The target is a predicted transcriptional regulator from Burkholderiales.

Target sequence: MSMIRAIRDRLGDTQTQLAQGMGCSQSNVSLYEKGQTVPPSAAKALIAYATTKGVKVTFEDIYGEASHGSAALVSLAPQKGARA

Starting nanobody, numbered sequentially along its chain: EVQLVESGGGVVQPGGSLRLSCAASGSTGRISWAAWYRQAPGKQRELVALINSNNFAVSADSVKGRFTISRVNAKDTVYLQMNSLRPEDTALYYCYMLFDYRGSVGEYWGQGTLVTVSS

Folding the sequences together gives this model.
């Protein structure tokens, strides 16, 4: 079961309902459930929408394994001032 | 730089209504979604309502049926219509907007507008 499918089951939503709540298309939701990467803005929208339904969704719920908050940022930029 | 300015807060009697406004200036993208949050003394900030780029609007269960978020003509302005106000709605209300521009996200918060519900 995909991460997004599991979240949708917790919400009790159809793909169309989740898409409306996330501000995207049903096709986007279908692709996310098939493994397409969820953009950060969509992830934040999903979390906020889930909160309005009393469901707590975390970053780990959306992306799977503990990504250390932002695995892409960690893997792109070693810390300790590398961004200066 | 984007700045969010809230207005419309004030003192109102129980059962009354207020309409909060939040206007963004300096924006260079479009709103991906916007929301109103509130924080009462001694409480954590909580989501009150959101509206997204599909114009789908939803309110949290605690205010469902009483508060409605909206926006006009895809402008950088959102509203919160607050009806049937109760003393427990007393809080500092914050506007939040997430802008999306070419895959970059910008998150912005207003400074808050105070709503007090008391006689």
């Amino acid at each position: 079961m995909s991460m997004i499918r599991a979240i949708r089951d917790r919400l009790g939503d159809t793909q169309t309902q989740l898409a409306q709540g996330m501000g995207c298309s049903q096709s986007n939701v279908s692709l996310y459930e098939k493994g397409q990467t969820v953009p950060p803005s969509a992830a934040k929208a999903l979390i906020a929408y889930a909160t309005t339904k009393g469901v707590k969704v975390t970053f780990e719920d959306i992306y799977g394994e503990a990504s250390h908050g932002s695995a892409a940022l960690v893997s792109l930029a070693p810390q300790k001032g590398a961004r200066a | 730089e984007v700045q969010l300015v809230e207005s419309g807060g004030g003192v109102v009697q129980p059962g009354g209504s207020l309409r909060l406004s939040c206007a963004a200036s300096g924006s260079t993208g479009r709103i991906s979604w916007a929301a109103w949050y509130r924080q009462a003394p001694g409480k954590q900030r909580e989501l009150v309502a959101l509206i997204n780029s599909n114009n789908f609007a939803v309110s949290a269960d605690s205010v469902k049926g009483r508060f409605t978020i909206s926006r006009v003509n895809a402008k950088d302005t959102v509203y919160l219509q607050m009806n049937s106000l109760r003393p427990e709605d007393t809080a500092l209300y914050y506007c939040y907007m997430l802008f999306d521009y070419r895959g970059s996200v910008g998150e912005y918060w207003g400074q808050g507008t105070l709503v007090t519900v008391s006689s």

All structures and outcomes here are computed predictions, not measurements.

With the starting nanobody as the reference, what do W33→F in CDR1 and N54→G in CDR2 do?

Prediction: The design is expected to be a much weaker binder. In the reference, W33 rests on the target's helical K44, A45 and A48, while N54 touches target G23 and hydrogen-bonds to the C24 backbone. No reliable pose emerges, and either swap could be responsible.

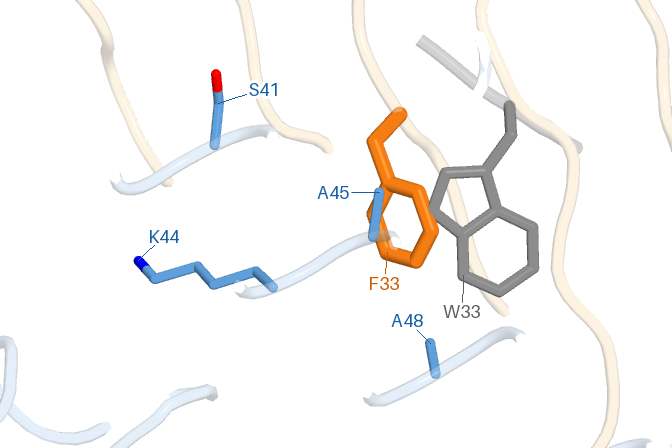
W33→F near target K44, A45 and A48, with the old side chain gray, the new one orange and target residues blue. Here and below, any dashes link polar atoms that lie close in one sampled model; only those that persist from model to model count as bonds in the text.

What happens with N52→D and F56→E, both in CDR2?

Prediction: Affinity is expected to fall sharply, with no dependable pose. N52 hydrogen-bonds to the backbone of target Q20 and G21, and F56 covers those residues and Y49. Aspartate cannot donate hydrogen bonds as an amide can, and glutamate replaces a nonpolar ring with a charge, so both may fit poorly.

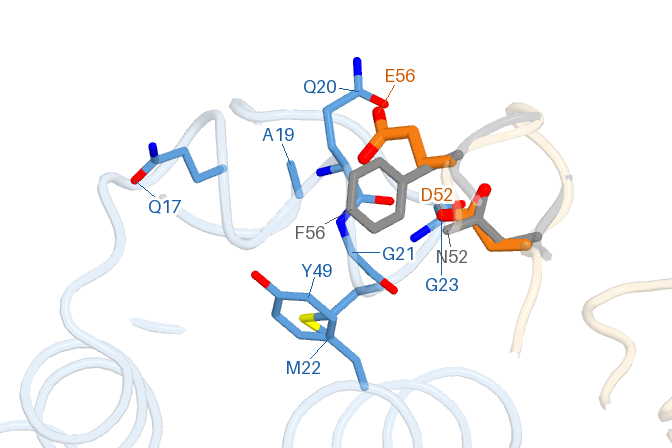
N52→D and F56→E overlaid on the reference pose, near target Q20, G21 and Y49.

How do V105→N and E107→W in CDR3 fare?

Prediction: Predicted binding is far weaker, and the placement is uncertain. V105 sits against target S41, and E107 forms a salt bridge with target K44. Losing that charge pair is a plausible cause, though valine's nonpolar surface goes too.

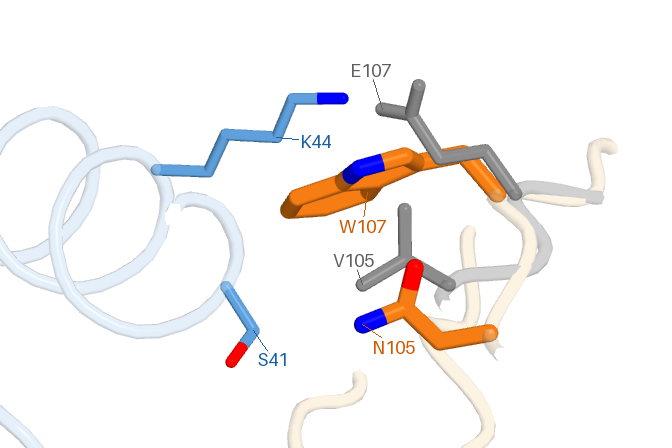
V105→N and E107→W overlaid on the reference pose, beside target S41 and K44.

What follows from T28→I in CDR1 with N54→R and N55→D in CDR2?

Prediction: Predicted binding is stronger, and this design becomes the reference. R54 keeps the G23 contact and the hydrogen bond to the target's C24 backbone, and now also lies against C24. Binder S53 loses its hydrogen bond to G23, while positions 28 and 55 make no lasting contact. Arginine's longer reach may help, but it is not tested alone.

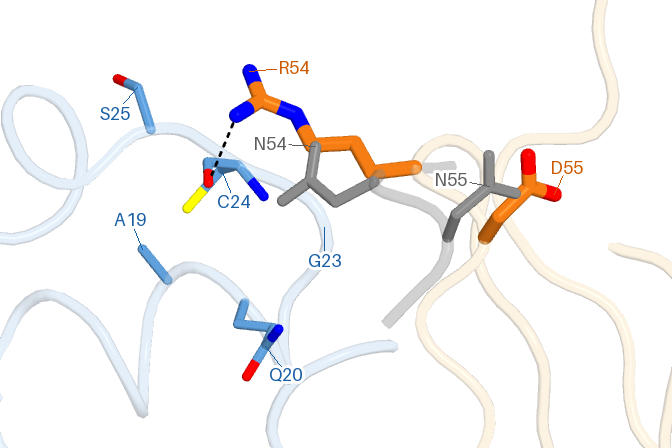
N54→R and N55→D near target G23, C24 and S25.

What about R54→Y and S59→D in CDR2?

Prediction: These swaps are expected to reduce affinity. Y54 still meets target G23 and C24, but the backbone hydrogen bond disappears and the pose shifts. Position 59 only grazes target T52 before and after, so the lost bond is the likelier explanation.

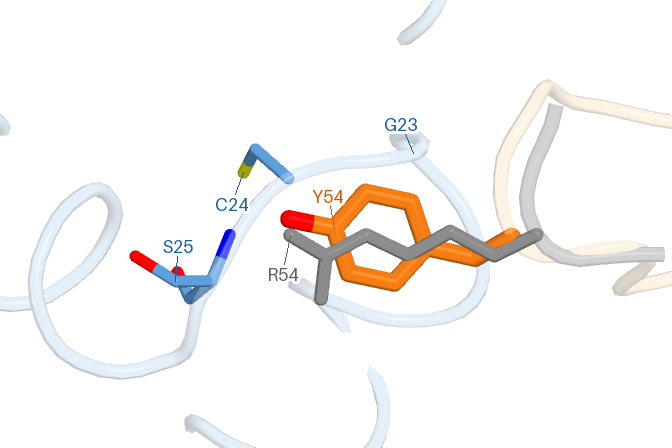
R54→Y beside target G23, C24 and S25.

How does the design respond to W33→M in CDR1 and L50→R in CDR2?

Prediction: It is expected to bind far more weakly, and no convincing pose is found. W33 and L50 flank target A48, with L50 also reaching Y49 and T52. A flexible methionine may cover the helix less well than a ring, and arginine brings charge to a largely nonpolar patch.

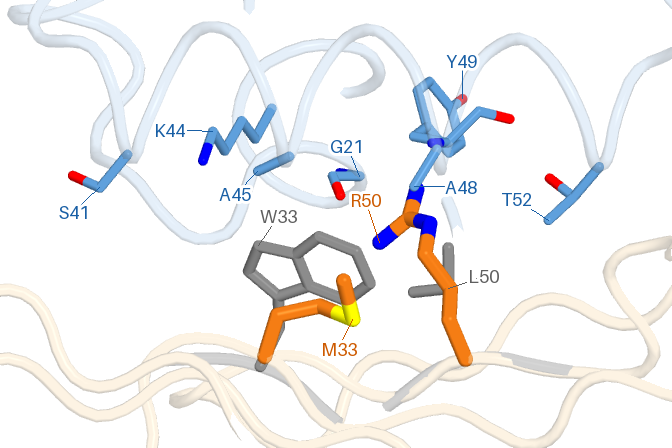
W33→M and L50→R overlaid on the reference pose, near target K44, A48 and Y49.

What is the effect of L50→Y and S59→F in CDR2 with D100→N in CDR3?

Prediction: Predicted binding is much weaker, without a trustworthy pose. In this reference, S59 and D100 only brush target T52 and S41, respectively. L50 is more closely engaged, so a bulky tyrosine there may crowd target A48 and Y49, though the three effects cannot be separated.

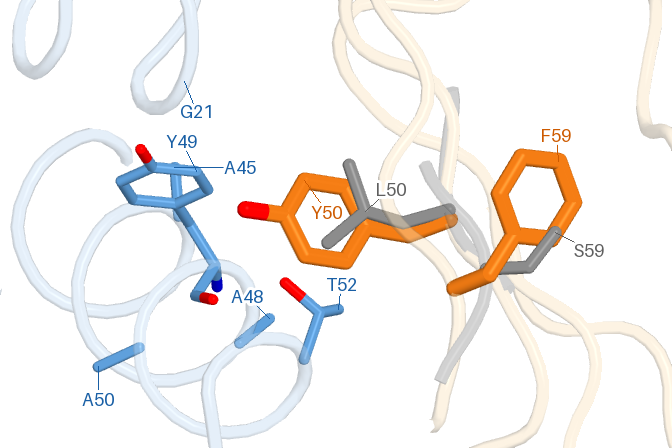
L50→Y and S59→F overlaid on the reference pose, near target A48, Y49 and T52.

What does W33→F in CDR1 do alongside S104→I in CDR3?

Prediction: The pair is expected to enhance affinity, and both swaps enter the reference. F33 covers target K44, A45 and A48 as tryptophan did, and position 104 has no persistent contact, so the contacts do not explain the gain. The smaller ring appears sufficient, which casts suspicion on N54→G in the first design, although the backgrounds differ.

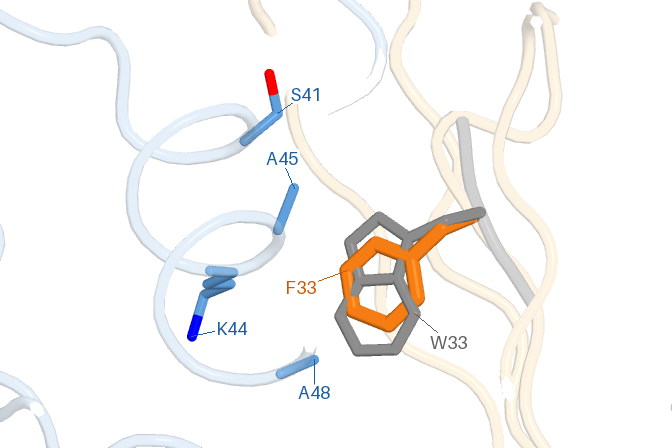
W33→F beside target S41, K44, A45 and A48.

How does F56→W in CDR2 fare with Y96→Q in CDR3?

Prediction: This is expected to be a far weaker binder, with no settled pose. Tryptophan may be too large for F56's place against target Q20, G21 and Y49. Y96 has no regular target contact, but replacing it could disturb the nanobody itself.

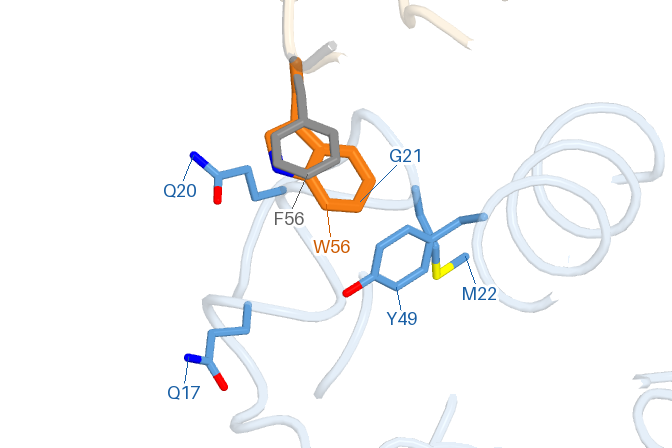
F56→W overlaid on the reference pose, near target Q20, G21 and Y49.

What if CDR2 takes N52→L, R54→M and F56→W together?

Prediction: Predicted affinity drops steeply, and the pose is unresolved. Leucine and methionine lack the polar groups with which N52 and R54 could bond to the target backbone at Q20, G21 and C24. Any crowding from tryptophan might add to that loss.

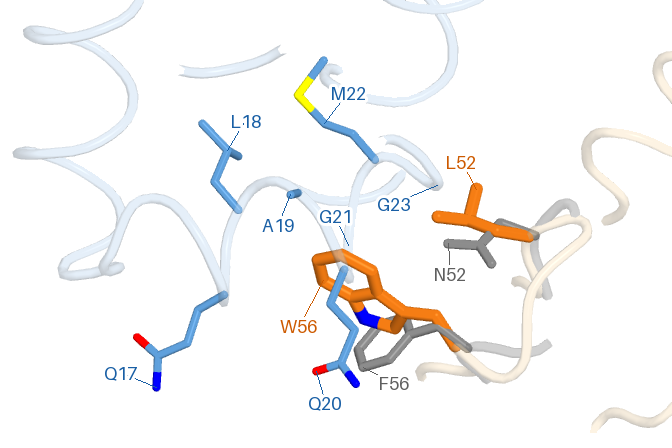
N52→L and F56→W overlaid on the reference pose, near target Q20, G21 and G23.

What comes of S32→V in CDR1 and D100→E in CDR3?

Prediction: The design is expected to be a stronger binder and takes over as the reference. V32 packs against target S41, which serine hardly reached. E100 only skims S41, where D100 had a hydrogen bond, and R54 loses a contact with target S25. Valine's added nonpolar surface may outweigh these losses.

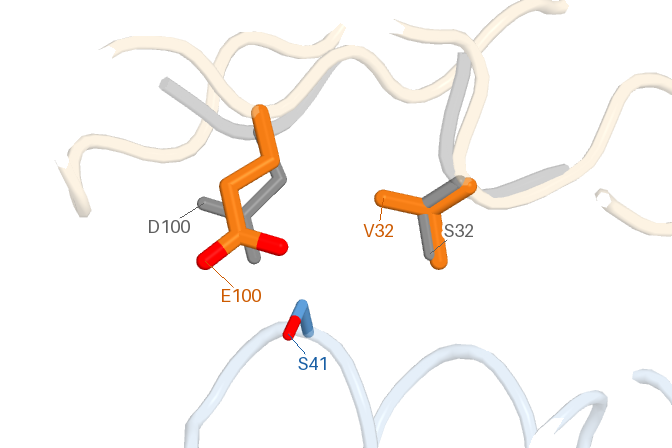
S32→V and D100→E around target S41.

What do F33→L in CDR1 with N52→T and S59→I in CDR2 produce?

Prediction: Predicted binding is far weaker, and the nanobody docks differently. L33 leaves the target's K44, A45 and A48 for its P40, F59 and Y63. T52 on the binder hydrogen-bonds to target E60 and touches Y63, while I59 makes no consistent contact. The ring and amide probably helped hold the original pose.

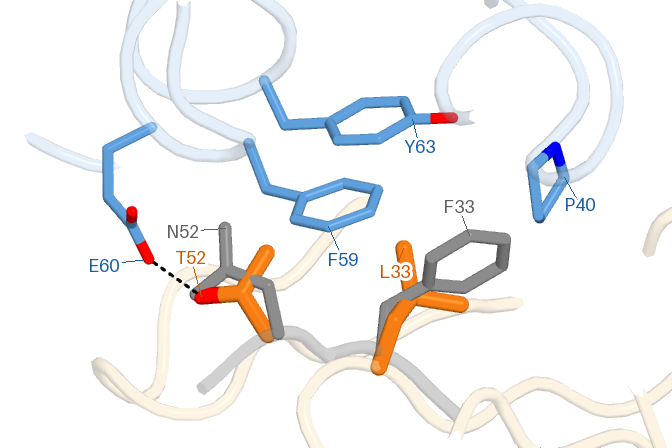
F33→L and N52→T near target P40, F59, E60 and Y63, with the reference overlaid on the new pose.

How about L50→S and F56→L in CDR2 with E107→R in CDR3?

Prediction: A large loss of affinity is expected, and no clear pose forms. The CDR2 swaps shrink side chains that meet target T52 and Y49. Arginine replaces the salt-bridge partner of target K44 with a like charge, which probably repels it.

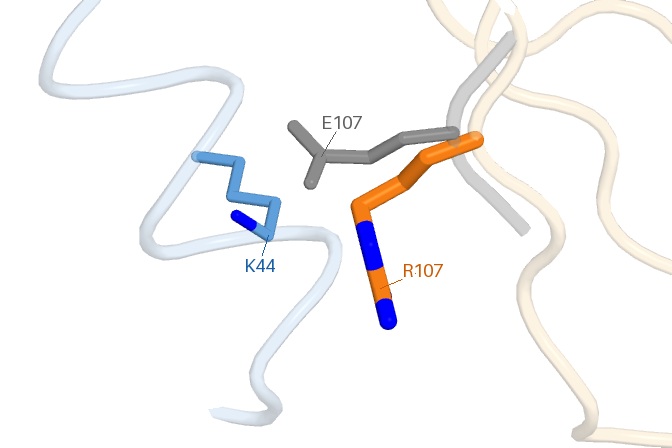
E107→R overlaid on the reference pose, beside target K44.

What happens when R54→Y in CDR2 accompanies E107→S in CDR3?

Prediction: Predicted binding is much weaker. The pose shifts, with Y54 leaving target G23 and C24 and just grazing S41. S107 forms no stable contact, so both the C24 hydrogen bond and the K44 salt bridge are gone. This may be why the drop exceeds that of the earlier Y54 design.

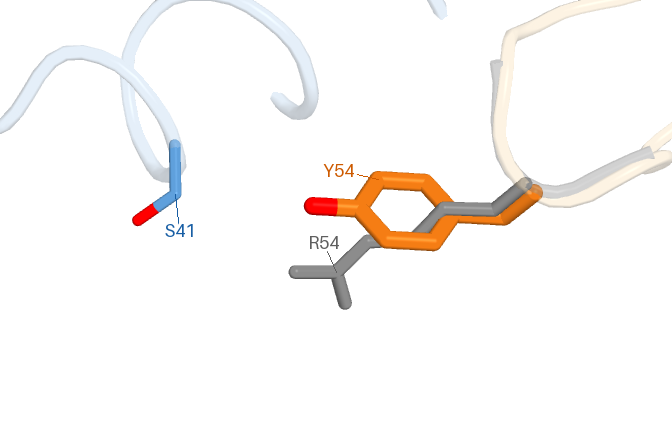
R54→Y near target S41, with the reference overlaid on the new pose.

How do R30→S and I31→L in CDR1 fare with E107→D in CDR3?

Prediction: Affinity is expected to rise, making this the reference. The shorter D107 gives up packing on target K44 but keeps the salt bridge, suggesting that charge matters more than length. V105 gains contact with target P40. Positions 30 and 31 have no steady contacts, and no single swap can be credited.

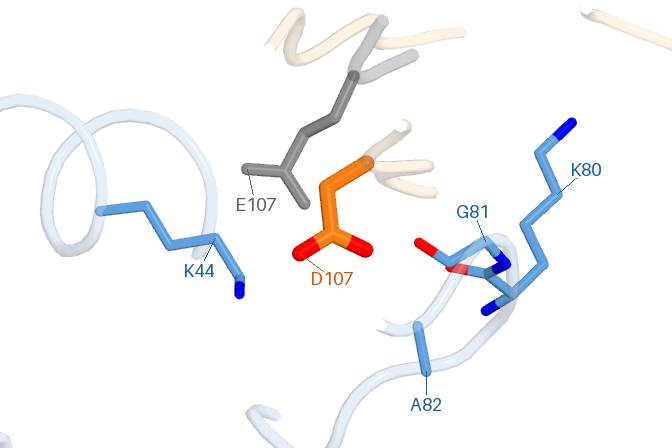
E107→D near target K44, K80, G81 and A82.

What do L50→N and N52→Q do in CDR2?

Prediction: The design is expected to be a far weaker binder, with its position undetermined. Asparagine puts a polar group where L50 meets target A48. Glutamine keeps N52's amide, but its extra carbon may misalign the hydrogen bonds to target Q20 and G21.

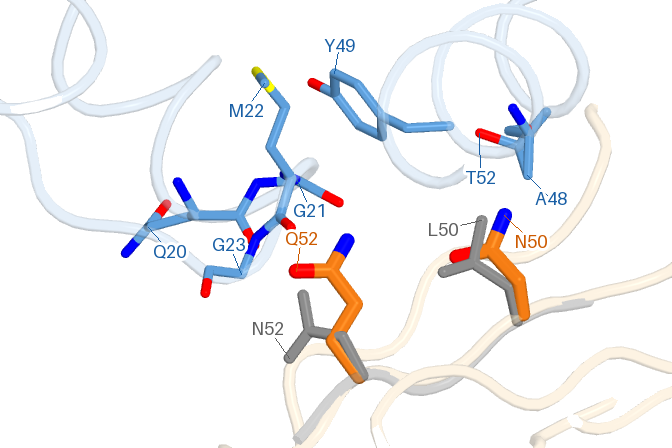
L50→N and N52→Q overlaid on the reference pose, near target Q20, G21 and A48.

What follows from V32→S in CDR1 and I104→T in CDR3?

Prediction: Predicted binding is weaker. S32 scarcely reaches target S41, and V105 loses target P40, although L98 picks up S41. Position 104 still has no firm contact. The result fits a benefit from valine at 32 without isolating it.

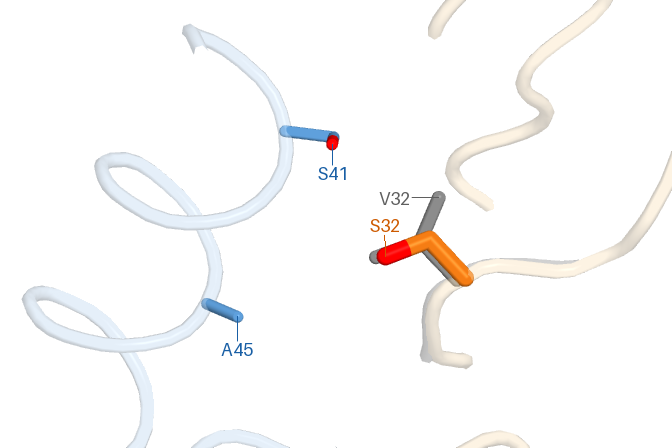
V32→S near target S41 and A45.

What is the effect of F56→I in CDR2 and V105→Y in CDR3?

Prediction: These swaps are expected to reduce affinity greatly, leaving no credible pose. Isoleucine lacks the flat ring that meets target Q20, G21 and Y49, while tyrosine may overfill V105's space against target P40, S41 and K44.

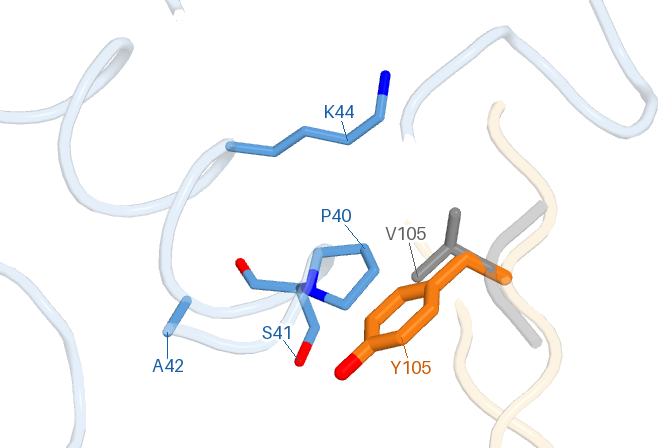
V105→Y overlaid on the reference pose, near target P40, S41 and K44.

The best design overall carries T28→I, R30→S, I31→L, S32→V, W33→F, N54→R, N55→D, D100→E, S104→I and E107→D. Its predicted binding is far stronger than the starting nanobody's, and its interface is confidently modelled.

Final sequence: EVQLVESGGGVVQPGGSLRLSCAASGSIGSLVFAAWYRQAPGKQRELVALINSRDFAVSADSVKGRFTISRVNAKDTVYLQMNSLRPEDTALYYCYMLFEYRGIVGDYWGQGTLVTVSS

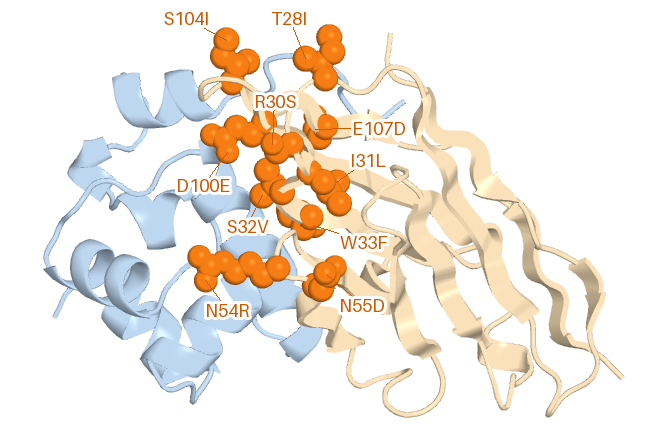
The final complex, with the target pale blue, the binder pale orange and side chains that differ from the start as orange spheres.

The predictions favor nonpolar cover along the target helix from P40 to T52: an aromatic ring at binder position 33, with V32, L47, L50, V58, L98 and V105 around it. Target K44 calls for an acidic partner at 107, and E100 hydrogen-bonds to target S41 in the final model. The target's Q20 to C24 stretch favors backbone hydrogen bonds from N52 and from arginine or asparagine at 54, with F56 lying against Q20, G21 and Y49. Binder Y108 and W109 add contacts with target K80, G81 and R83.

The predictions argue against removing the acid at 107, placing tyrosine at 54 or giving up the ring at 33. Every design that replaced L50, N52, F56 or V105 also had much weaker predicted binding. Since swaps always came in groups, these preferences remain inferences.